The starting design is an antibody Fv directed at Mu-like prophage FluMu protein C from Haemophilus influenzae.

Starting design: VH: QVQLVQSGAEVKKPGASVKVSCKASGYNFTDYDMEWVRQAPRQGLEWMGEIGPASEETRLNQKFKDRVTMTRDTSTSTVYMELSSLRSEDTAVYYCARRYNNRFLFYWGQGTLVTVSS VL: DIVMTQTPLSLSVTPGQPASISCRSSQSNPYLQELIEYYWYLHKPGQPPQLLIYEVSNRASGVPDRFSGSGSGTDFTLKISRVEAEDVGVYYCMQLLLKLLTFGGGTKVEIK

Target: MAHYFGGKSFYLPAGDKIKEALRDAQIYQEFNGKNVPDLIKKYRLSESTIYAILRNQRTLQRKRHQMDFNFS

Structure prediction before any mutation:
Amino acid sequence: MAHYFGGKSFYLPAGDKIKEALRDAQIYQEFNGKNVPDLIKKYRLSESTIYAILRNQRTLQRKRHQMDFNFS
Amino acid sequence: QVQLVQSGAEVKKPGASVKVSCKASGYNFTDYDMEWVRQAPRQGLEWMGEIGPASEETRLNQKFKDRVTMTRDTSTSTVYMELSSLRSEDTAVYYCARRYNNRFLFYWGQGTLVTVSS
Amino acid sequence: DIVMTQTPLSLSVTPGQPASISCRSSQSNPYLQELIEYYWYLHKPGQPPQLLIYEVSNRASGVPDRFSGSGSGTDFTLKISRVEAEDVGVYYCMQLLLKLLTFGGGTKVEIK
């Protein structure tokens, strides 16, 4: 339900980026090679969005671990 | 340096269990999953599963799901893989391994030969 | 289930001659194919597997330049331009789909 201030609708976008990051990380963890249809249903996202999330998560994992390697 | 040291060779009879240990050093043990891979003469390399370092969460190859248990001891930086209801086809060299940058297998234990014979 | 099919199953090579090993992924989904990374490993008796090629065509550190990888889509090739005695062992391709590892069946290389 929307909240109104001064007669205009107003969005309260608290924590949406954090929720999406956690969702995306969870999708990556749950992916098993065969379950894209299940992920689509569970998270109510389009097939193309699931693939984009998986691609982005792979990129993030590469950057994180590359930094860890350089530390050793 | 990253180093993975495994327990010694085992000889087992069909129906028994075997528990192989893998002691890790040279990195923060809880930062990386540990993988188990075996090499059987007729089946080649097979990924058996992985164990998460902090939570003991596992992901297991469905082929082994009912016979494999993986545990770890953070105080000794050691992981364990136990394979139950052994069969002759389980005769193999068992490796623990760790990924480079959470991607491909790069650090390997020396291997543990498990022989299953009647 | 995804299968990595290697050919040939074995290869007997005269020293100094070239060798070629093929690998094919059964992954049919083009969007998942784009996420797959391909690797080659050599397993010598008494030693753990060693990485030869990462991401289709990049040689791992210390791997001689007589080893080369190539391929696209689902078909990949490892070539050894001049086989040497130290190259004997079983060669495996490996598919990495995000965190999922799948090995090929292996190709035994021997010197005749």
């Amino acid at each position: 339900m929307a909240h109104y201030f001064g007669g205009k609708s107003f969005y309260l976008p608290a924590g949406d980026k954090i929720k999406e990051a956690l969702r995306d990380a969870q999708i990556y963890q749950e992916f098993n090679g065969k379950n894209v249809p299940d992920l689509i249903k569970k998270y109510r996202l389009s097939e193309s969005t699931i693939y984009a999330i998986l691609r982005n998560q792979r990129t993030l994992q590469r950057k994180r671990h590359q930094m860890d390697f350089n530390f050793s | 340096q990253v180093q993975l040291v495994q327990s010694g060779a085992e000889v087992k009879k069909p129906g028994a269990s075997v528990k192989v240990s893998c002691k890790a050093s040279g990195y923060n043990f809880t930062d990386y999953d540990m993988e188990w891979v075996r090499q059987a003469p007729r089946q080649g390399l097979e990924w058996m599963g992985e164990i998460g370092p902090a939570s003991e969460e596992t992901r297991l190859n469905q082929k082994f799901k009912d016979r494999v248990t993986m545990t770890r001891d953070t105080s000794t930086s050691t992981v364990y893989m136990e394979l139950s209801s052994l069969r002759s086809e389980d005769t193999a060299v068992y490796y623990c391994a760790r990924r480079y940058n959470n991607r491909f297998l790069f650090y390997w234990g020396q291997g543990t030969l498990v022989t299953v014979s009647s | 289930d995804i299968v990595m099919t290697q050919t040939p199953l074995s290869l007997s090579v005269t020293p100094g001659q070239p060798a070629s090993i093929s690998c094919r992924s059964s992954q049919s989904n083009p969007y998942l194919q784009e996420l797959i990374e391909y690797y080659w490993y050599l397993h010598k008796p008494g030693q753990p597997p060693q990485l030869l090629i990462y991401e289709v065509s990049n040689r791992a550190s210390g791997v001689p330049d007589r080893f080369s990888g190539s391929g696209s889509g689902t078909d990949f090739t490892l070539k050894i331009s001049r086989v040497e005695a130290e190259d004997v062992g079983v060669y495996y391709c490996m598919q990495l789909l995000l965190k999922l590892l799948t090995f090929g069946g292996g190709t035994k290389v021997e010197i005749k």

Numbering is sequential along each chain. Light-chain L32, L97, L98 and L100 cover a target patch around Y28, F31 and Y51, while light-chain D1, E34 and E37 pair with target K34, R55 and R62. The heavy chain rests more lightly against target Q61, R62 and H65. Every structure here, like every gain, loss or tie, is computed rather than measured. Each mutant is built on and compared with the reference, the best design so far.

## Mutant 1

Heavy-chain N102G removes a side chain that hydrogen-bonds to target Q61 and lies against H65. Light-chain N29H and Y31D replace residues touching target Y51. Predicted affinity is similar to that of the reference, which stays.

Light-chain H29 hydrogen-bonds to target E47 and Y51, and light-chain D31 still meets Y51, but light-chain E34 loses its salt bridge. Gains and losses may cancel.

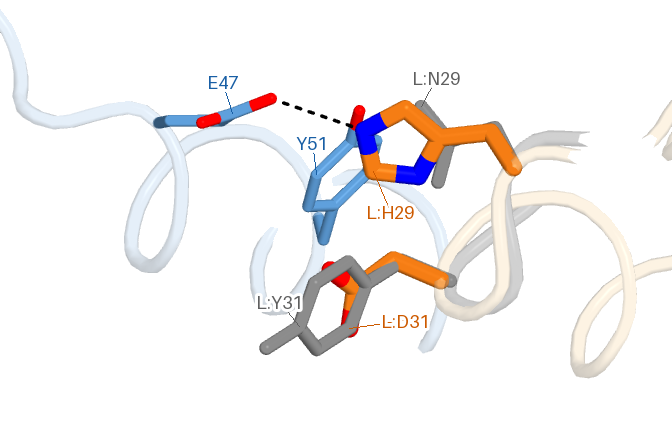
Light-chain N29H and Y31D with target E47 and Y51, showing old side chains in gray, new ones in orange and target residues in blue. Here and below, any dashes link polar atoms that lie close in one sampled model; only those that persist from model to model count as bonds in the text.

## Mutant 2

Heavy-chain N102G again removes the side chain meeting target Q61 and H65, now alongside heavy-chain D31N, at a position without lasting contact. This mutant is predicted to bind slightly tighter and becomes the reference.

Both new residues only graze the target, but heavy-chain Y32, Y100 and N101 gain hydrogen bonds to target H65, F69 and D68, respectively. Glycine may let the loop settle differently.

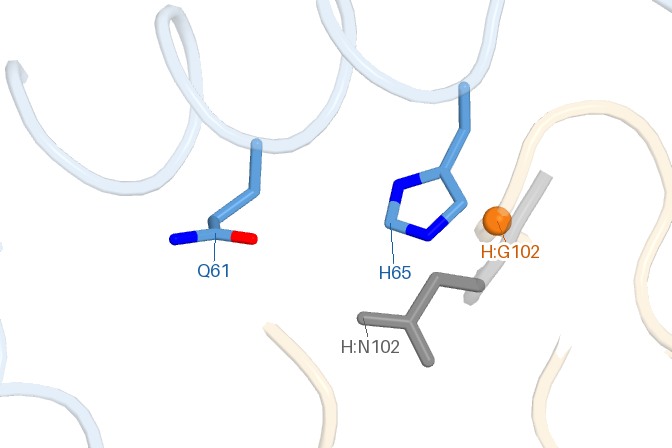
Heavy-chain N102G with target Q61 and H65.

## Mutant 3

Heavy-chain R59L and R103W replace arginines that respectively brush target Q29 and lie against R62. Light-chain Y31M and L32V alter contacts with target Y51 and, for the leucine, F31. The modelled interaction loses strength against the reference.

The binder shifts. Light-chain M31 spreads over target E47, S48 and Y51, but light-chain V32 misses F31, and a heavy-chain salt bridge to target D68 disappears. Valine may be too short, though any of the replacements could contribute.

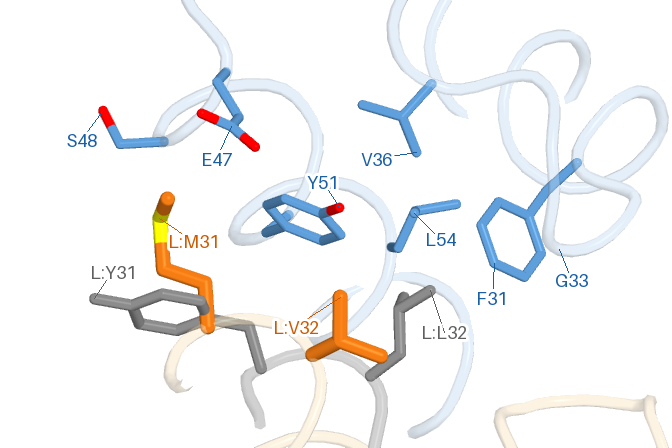
Light-chain L32V and Y31M with target residues including F31, E47, S48 and Y51.

## Mutant 4

Heavy-chain R103I removes a positive charge beside target R62. It comes with light-chain Y31R, L96D and K99G, where tyrosine meets target Y51, leucine skims R62, and lysine contacts Y28 and Q29. In the prediction, this set seems to favor complex formation, and it becomes the reference.

The binder repositions: heavy-chain D33 pairs with target R64, and heavy-chain R59 hydrogen-bonds to target Y28. Light-chain R31 keeps the contact with target Y51, while the other new residues touch little or nothing. Relief of repulsion near R62 is plausible, but is not tested alone.

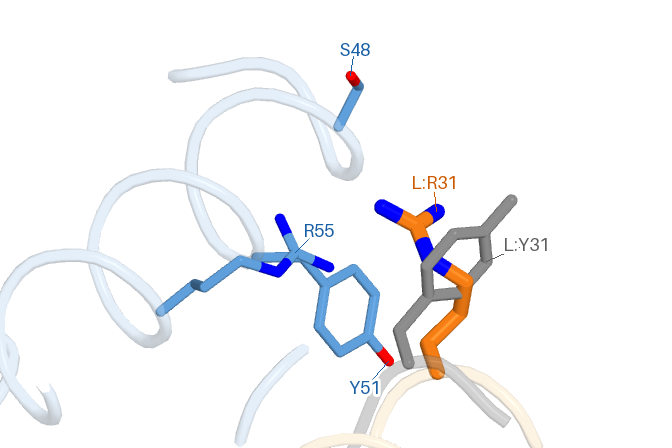
Light-chain Y31R with target S48, Y51 and R55.

## Mutant 5

Heavy-chain S55Y changes a residue with no stable target partner, and light-chain E34Q neutralizes the partner of target R55. The model says the pair weakens the interface, so the reference stands.

Neither new residue holds the target, and heavy-chain D33 loses its salt bridge to target R64. An amide cannot supply glutamate's charge, so reduced attraction is a likely contributor.

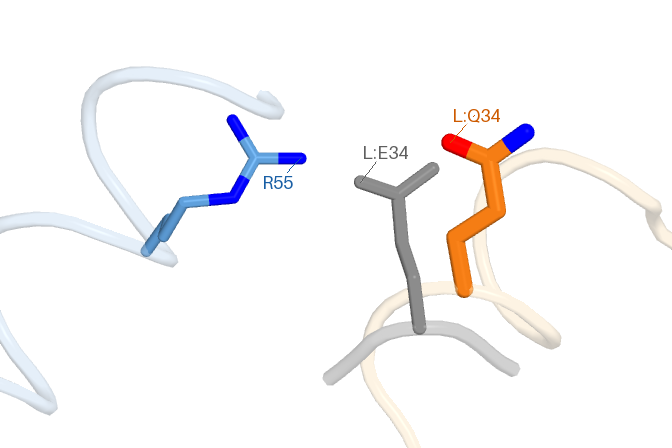
Light-chain E34Q with target R55.

## Mutant 6

Heavy-chain G52N and F104T both alter positions without persistent target contact. With them in the sequence, affinity is expected to be about unchanged, and neither is kept.

Heavy-chain N52 just reaches target R64, while heavy-chain T104 stays unengaged. Such marginal contact fits a neutral result.

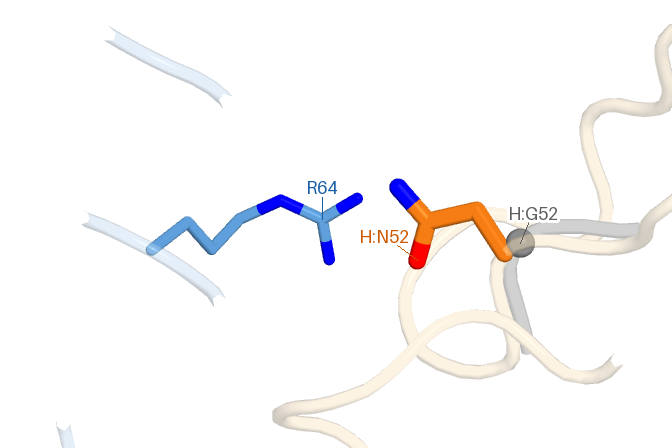
Heavy-chain G52N with target R64.

## Mutant 7

Heavy-chain G52N is now combined with heavy-chain T30R and E57N. Of the old residues, only the glutamate contacts the target, at Q29. Computed affinity is higher than the reference's, and all three replacements carry forward.

Heavy-chain N52 and N57 lightly brush target R64 and Q29, and heavy-chain R30 finds no regular partner. Light-chain L98 trades a backbone hydrogen bond to target Y28 for packing. These contacts do not explain the gain.

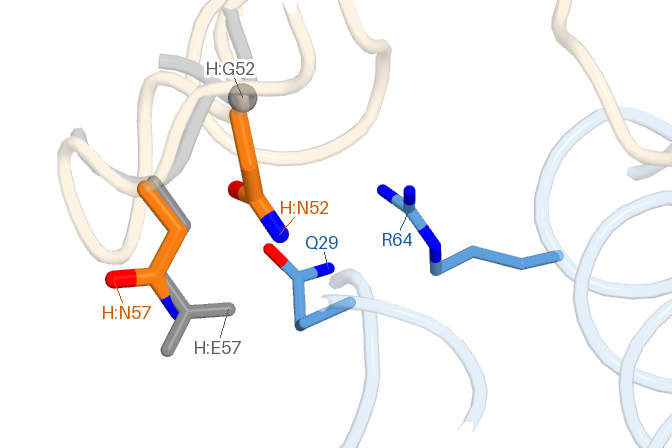
Heavy-chain E57N and G52N with target Q29 and R64.

## Mutant 8

Heavy-chain R30T reverts an unengaged residue, heavy-chain R99D reverses the charge of one that hydrogen-bonds to target H65, and light-chain E37D shortens an acid now paired with target R58. The mutant is predicted to bind more weakly than the reference.

Both aspartates keep those contacts, but heavy-chain Y32 and D33 lose their hold on target H65. The cost may lie in disturbed neighbors.

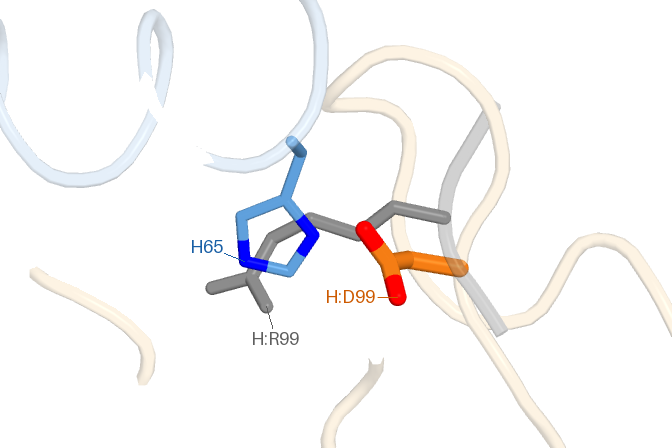
Heavy-chain R99D with target H65.

## Mutant 9

Heavy-chain R99D and light-chain E37D now appear by themselves, changing the partners of target H65 and R58. The computed interaction loses strength, so a loss does not require the heavy-chain R30T reversion.

Light-chain D37 bridges to target R58 and R62, yet heavy-chain D33 and G102 lose backbone hydrogen bonds to target H65. Added charge pairing apparently cannot compensate.

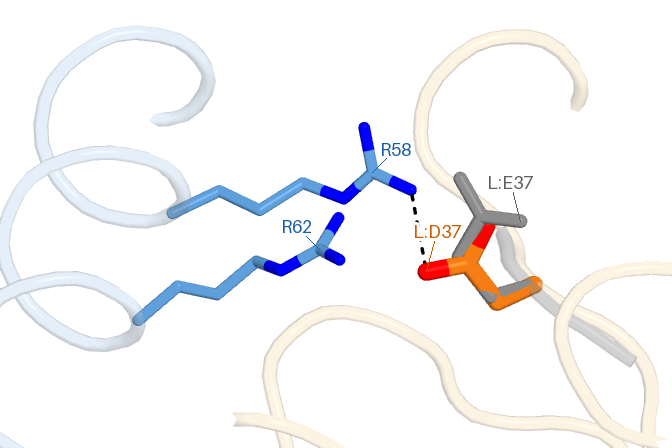
Light-chain E37D with target R58 and R62.

## Mutant 10

Heavy-chain R99D, at the contact with target H65, joins heavy-chain M34I and F106H and light-chain Y38H, all at unengaged positions. Relative to the reference, the set seems to disfavor complex formation in the model.

Among the new residues only the aspartate engages the target, still at H65, and the same backbone bonds vanish. Seeing this without light-chain E37D suggests that heavy-chain R99 helps organize the site.

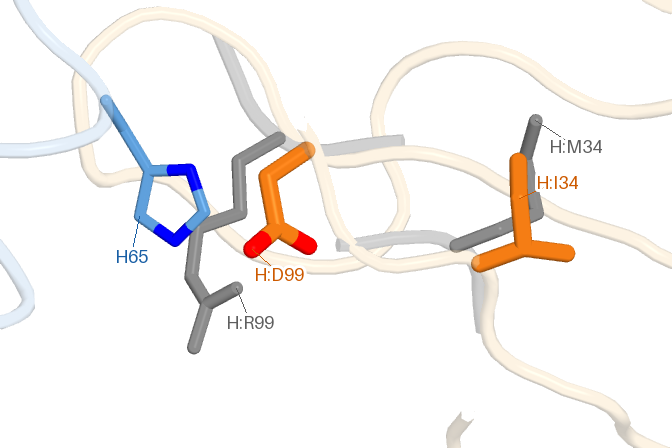
Heavy-chain R99D and M34I with target H65.

## Mutant 11

Heavy-chain R59M replaces an arginine lying against target Y28 and Q29, and heavy-chain N101Q lengthens a residue whose backbone bonds to that of target H65. The model says the interface weakens greatly.

Methionine still touches target Y28 but lacks arginine's hydrogen bond to it, and glutamine meets target Q66 instead of H65. Light-chain salt bridges to target R58 and R62 also go. Either replacement could unsettle this polar network.

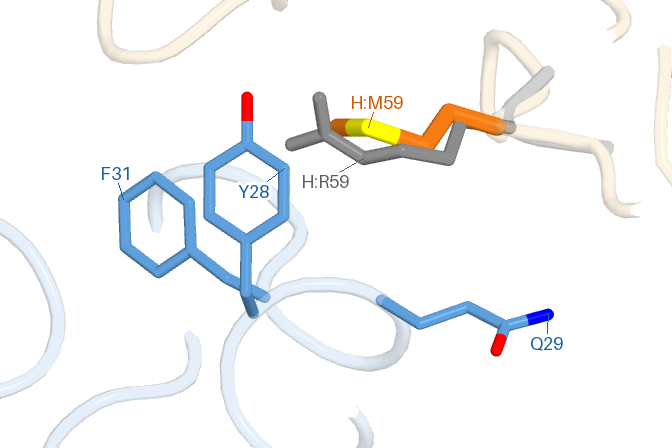
Heavy-chain R59M with target Y28, Q29 and F31.

## Mutant 12

Heavy-chain Y32W and R99L both change residues pressed against target H65; the tyrosine also bonds to the backbone of target M67. With both in place, affinity is expected to be far lower than the reference's.

Tryptophan contacts target H65, Q66 and D68, but leucine moves to R62, and heavy-chain D33 and G102 lose their backbone bonds to target H65. Broader contact seems a poor substitute for that geometry.

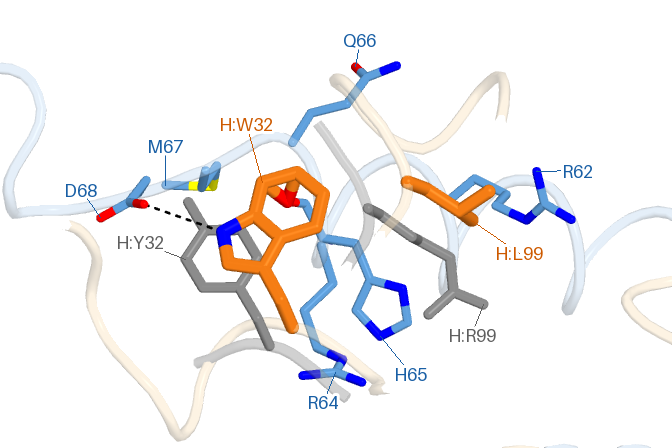
Heavy-chain Y32W and R99L with target residues including R62, H65, Q66 and D68.

## Mutant 13

Heavy-chain Y32Q removes the ring against target H65. Light-chain L32M, E34Y and L100S change, in turn, the partners of target F31 and Y51, of R55, and of F31 and N32. Predicted affinity is far below the reference's.

Methionine preserves its contacts, and glutamine keeps the bond to target M67. However, glutamine leaves H65, tyrosine cannot form the R55 salt bridge, and serine scarcely reaches F31. These losses probably add up.

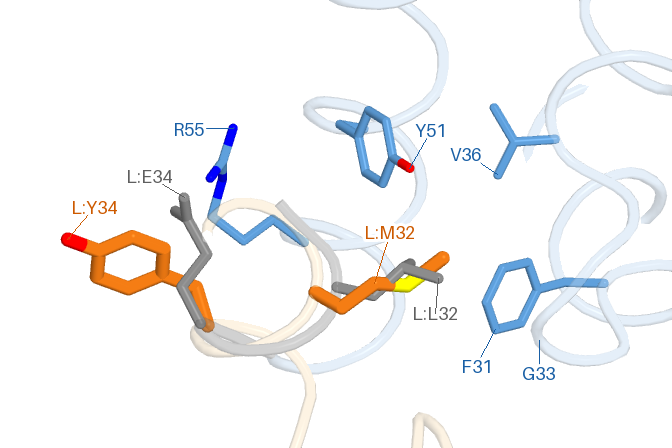
Light-chain L32M and E34Y with target residues including F31, Y51 and R55.

## Mutant 14

Heavy-chain N28T alters an unengaged position, and heavy-chain R99L a partner of target H65. Light-chain L32I changes the leucine on target F31 and Y51, and light-chain E37D the partner of target R58. Modelled binding is weaker than the reference's.

The salt bridge survives, but heavy-chain L99 touches target H65 without hydrogen bonding, and light-chain I32 loses target F31. Like valine, isoleucine branches near the backbone, which may fit poorly here.

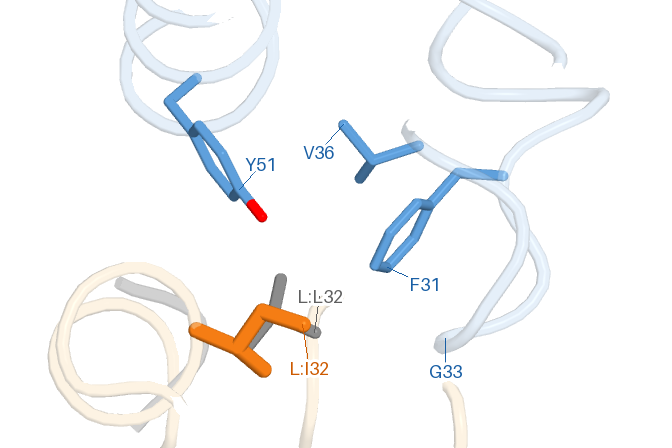
Light-chain L32I with target F31, G33, V36 and Y51.

## Mutant 15

Heavy-chain G102T adds a side chain where the backbone bonds to target H65. Light-chain L35W enlarges a residue touching target R55 and R58. The predicted interaction loses strength against the reference.

The binder shifts, with threonine bonding to target R62 and tryptophan covering Y51 and R55. Heavy-chain D33 and R99 lose hydrogen bonds to target H65. Extra bulk at either position may force the move.

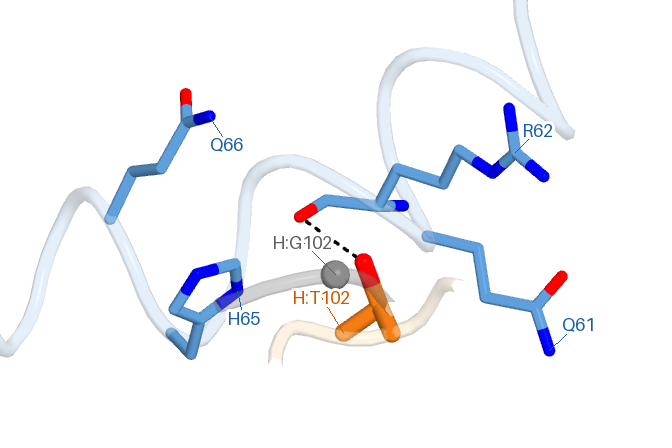
Heavy-chain G102T with target Q61, R62, H65 and Q66.

## Mutant 16

Heavy-chain N101Y changes a backbone partner of target H65, light-chain E55F removes the acid paired with target R62, and light-chain L98F enlarges a leucine among target Y28, F31, L54 and R58. In the model, the set seems to strongly disfavor complex formation relative to the reference.

The pose changes. Light-chain F98 stays on its patch, but light-chain F55 only skims target R62, and heavy-chain Y101 meets target Q66 and F69. Lost charge pairing and a disrupted H65 site are likely contributors.

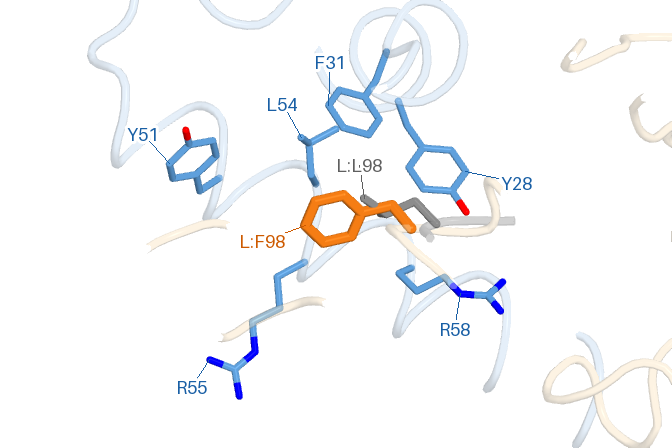
Light-chain L98F with target residues including Y28, F31, L54 and R55.

## What this target wants

The best design is mutant 7, predicted to bind far better than the start. It carries heavy-chain T30R, D31N, G52N, E57N, N102G and R103I, with light-chain Y31R, L96D and K99G.

Final design: VH: QVQLVQSGAEVKKPGASVKVSCKASGYNFRNYDMEWVRQAPRQGLEWMGEINPASENTRLNQKFKDRVTMTRDTSTSTVYMELSSLRSEDTAVYYCARRYNGIFLFYWGQGTLVTVSS VL: DIVMTQTPLSLSVTPGQPASISCRSSQSNPRLQELIEYYWYLHKPGQPPQLLIYEVSNRASGVPDRFSGSGSGTDFTLKISRVEAEDVGVYYCMQDLLGLLTFGGGTKVEIK

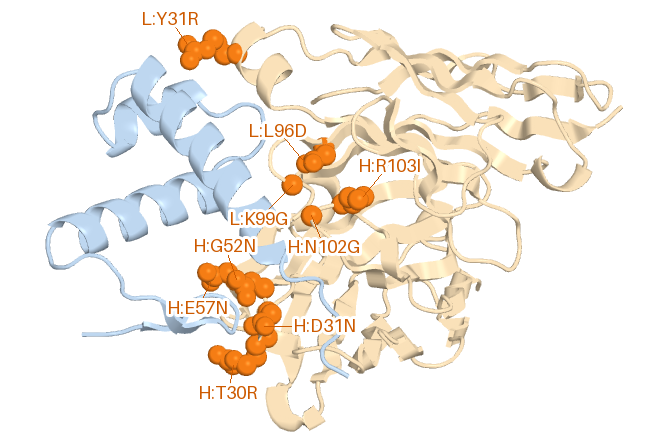
The final complex, with the target pale blue, the binder pale orange and side chains that differ from the start as orange spheres.

Because replacements come in groups, individual preferences are inferences. The predictions favor leucines at light-chain 32, 97, 98 and 100 around target F31, and acids at light-chain 1, 34, 37 and 55 and heavy-chain 33 facing target K34, R55, R58, R62 and R64. They also favor heavy-chain R59 bonding to target Y28, and a close fit around target H65 from heavy-chain Y32, D33 and R99 and the backbones of heavy-chain N101 and G102.

They argue against positive charge beside target R62, neutralizing those acids, valine or isoleucine at light-chain 32, and added bulk at heavy-chain 101 or 102. Most consistently, they disfavor mutants that replace heavy-chain R99 or give up backbone hydrogen bonds to target H65, even when new contacts appear elsewhere.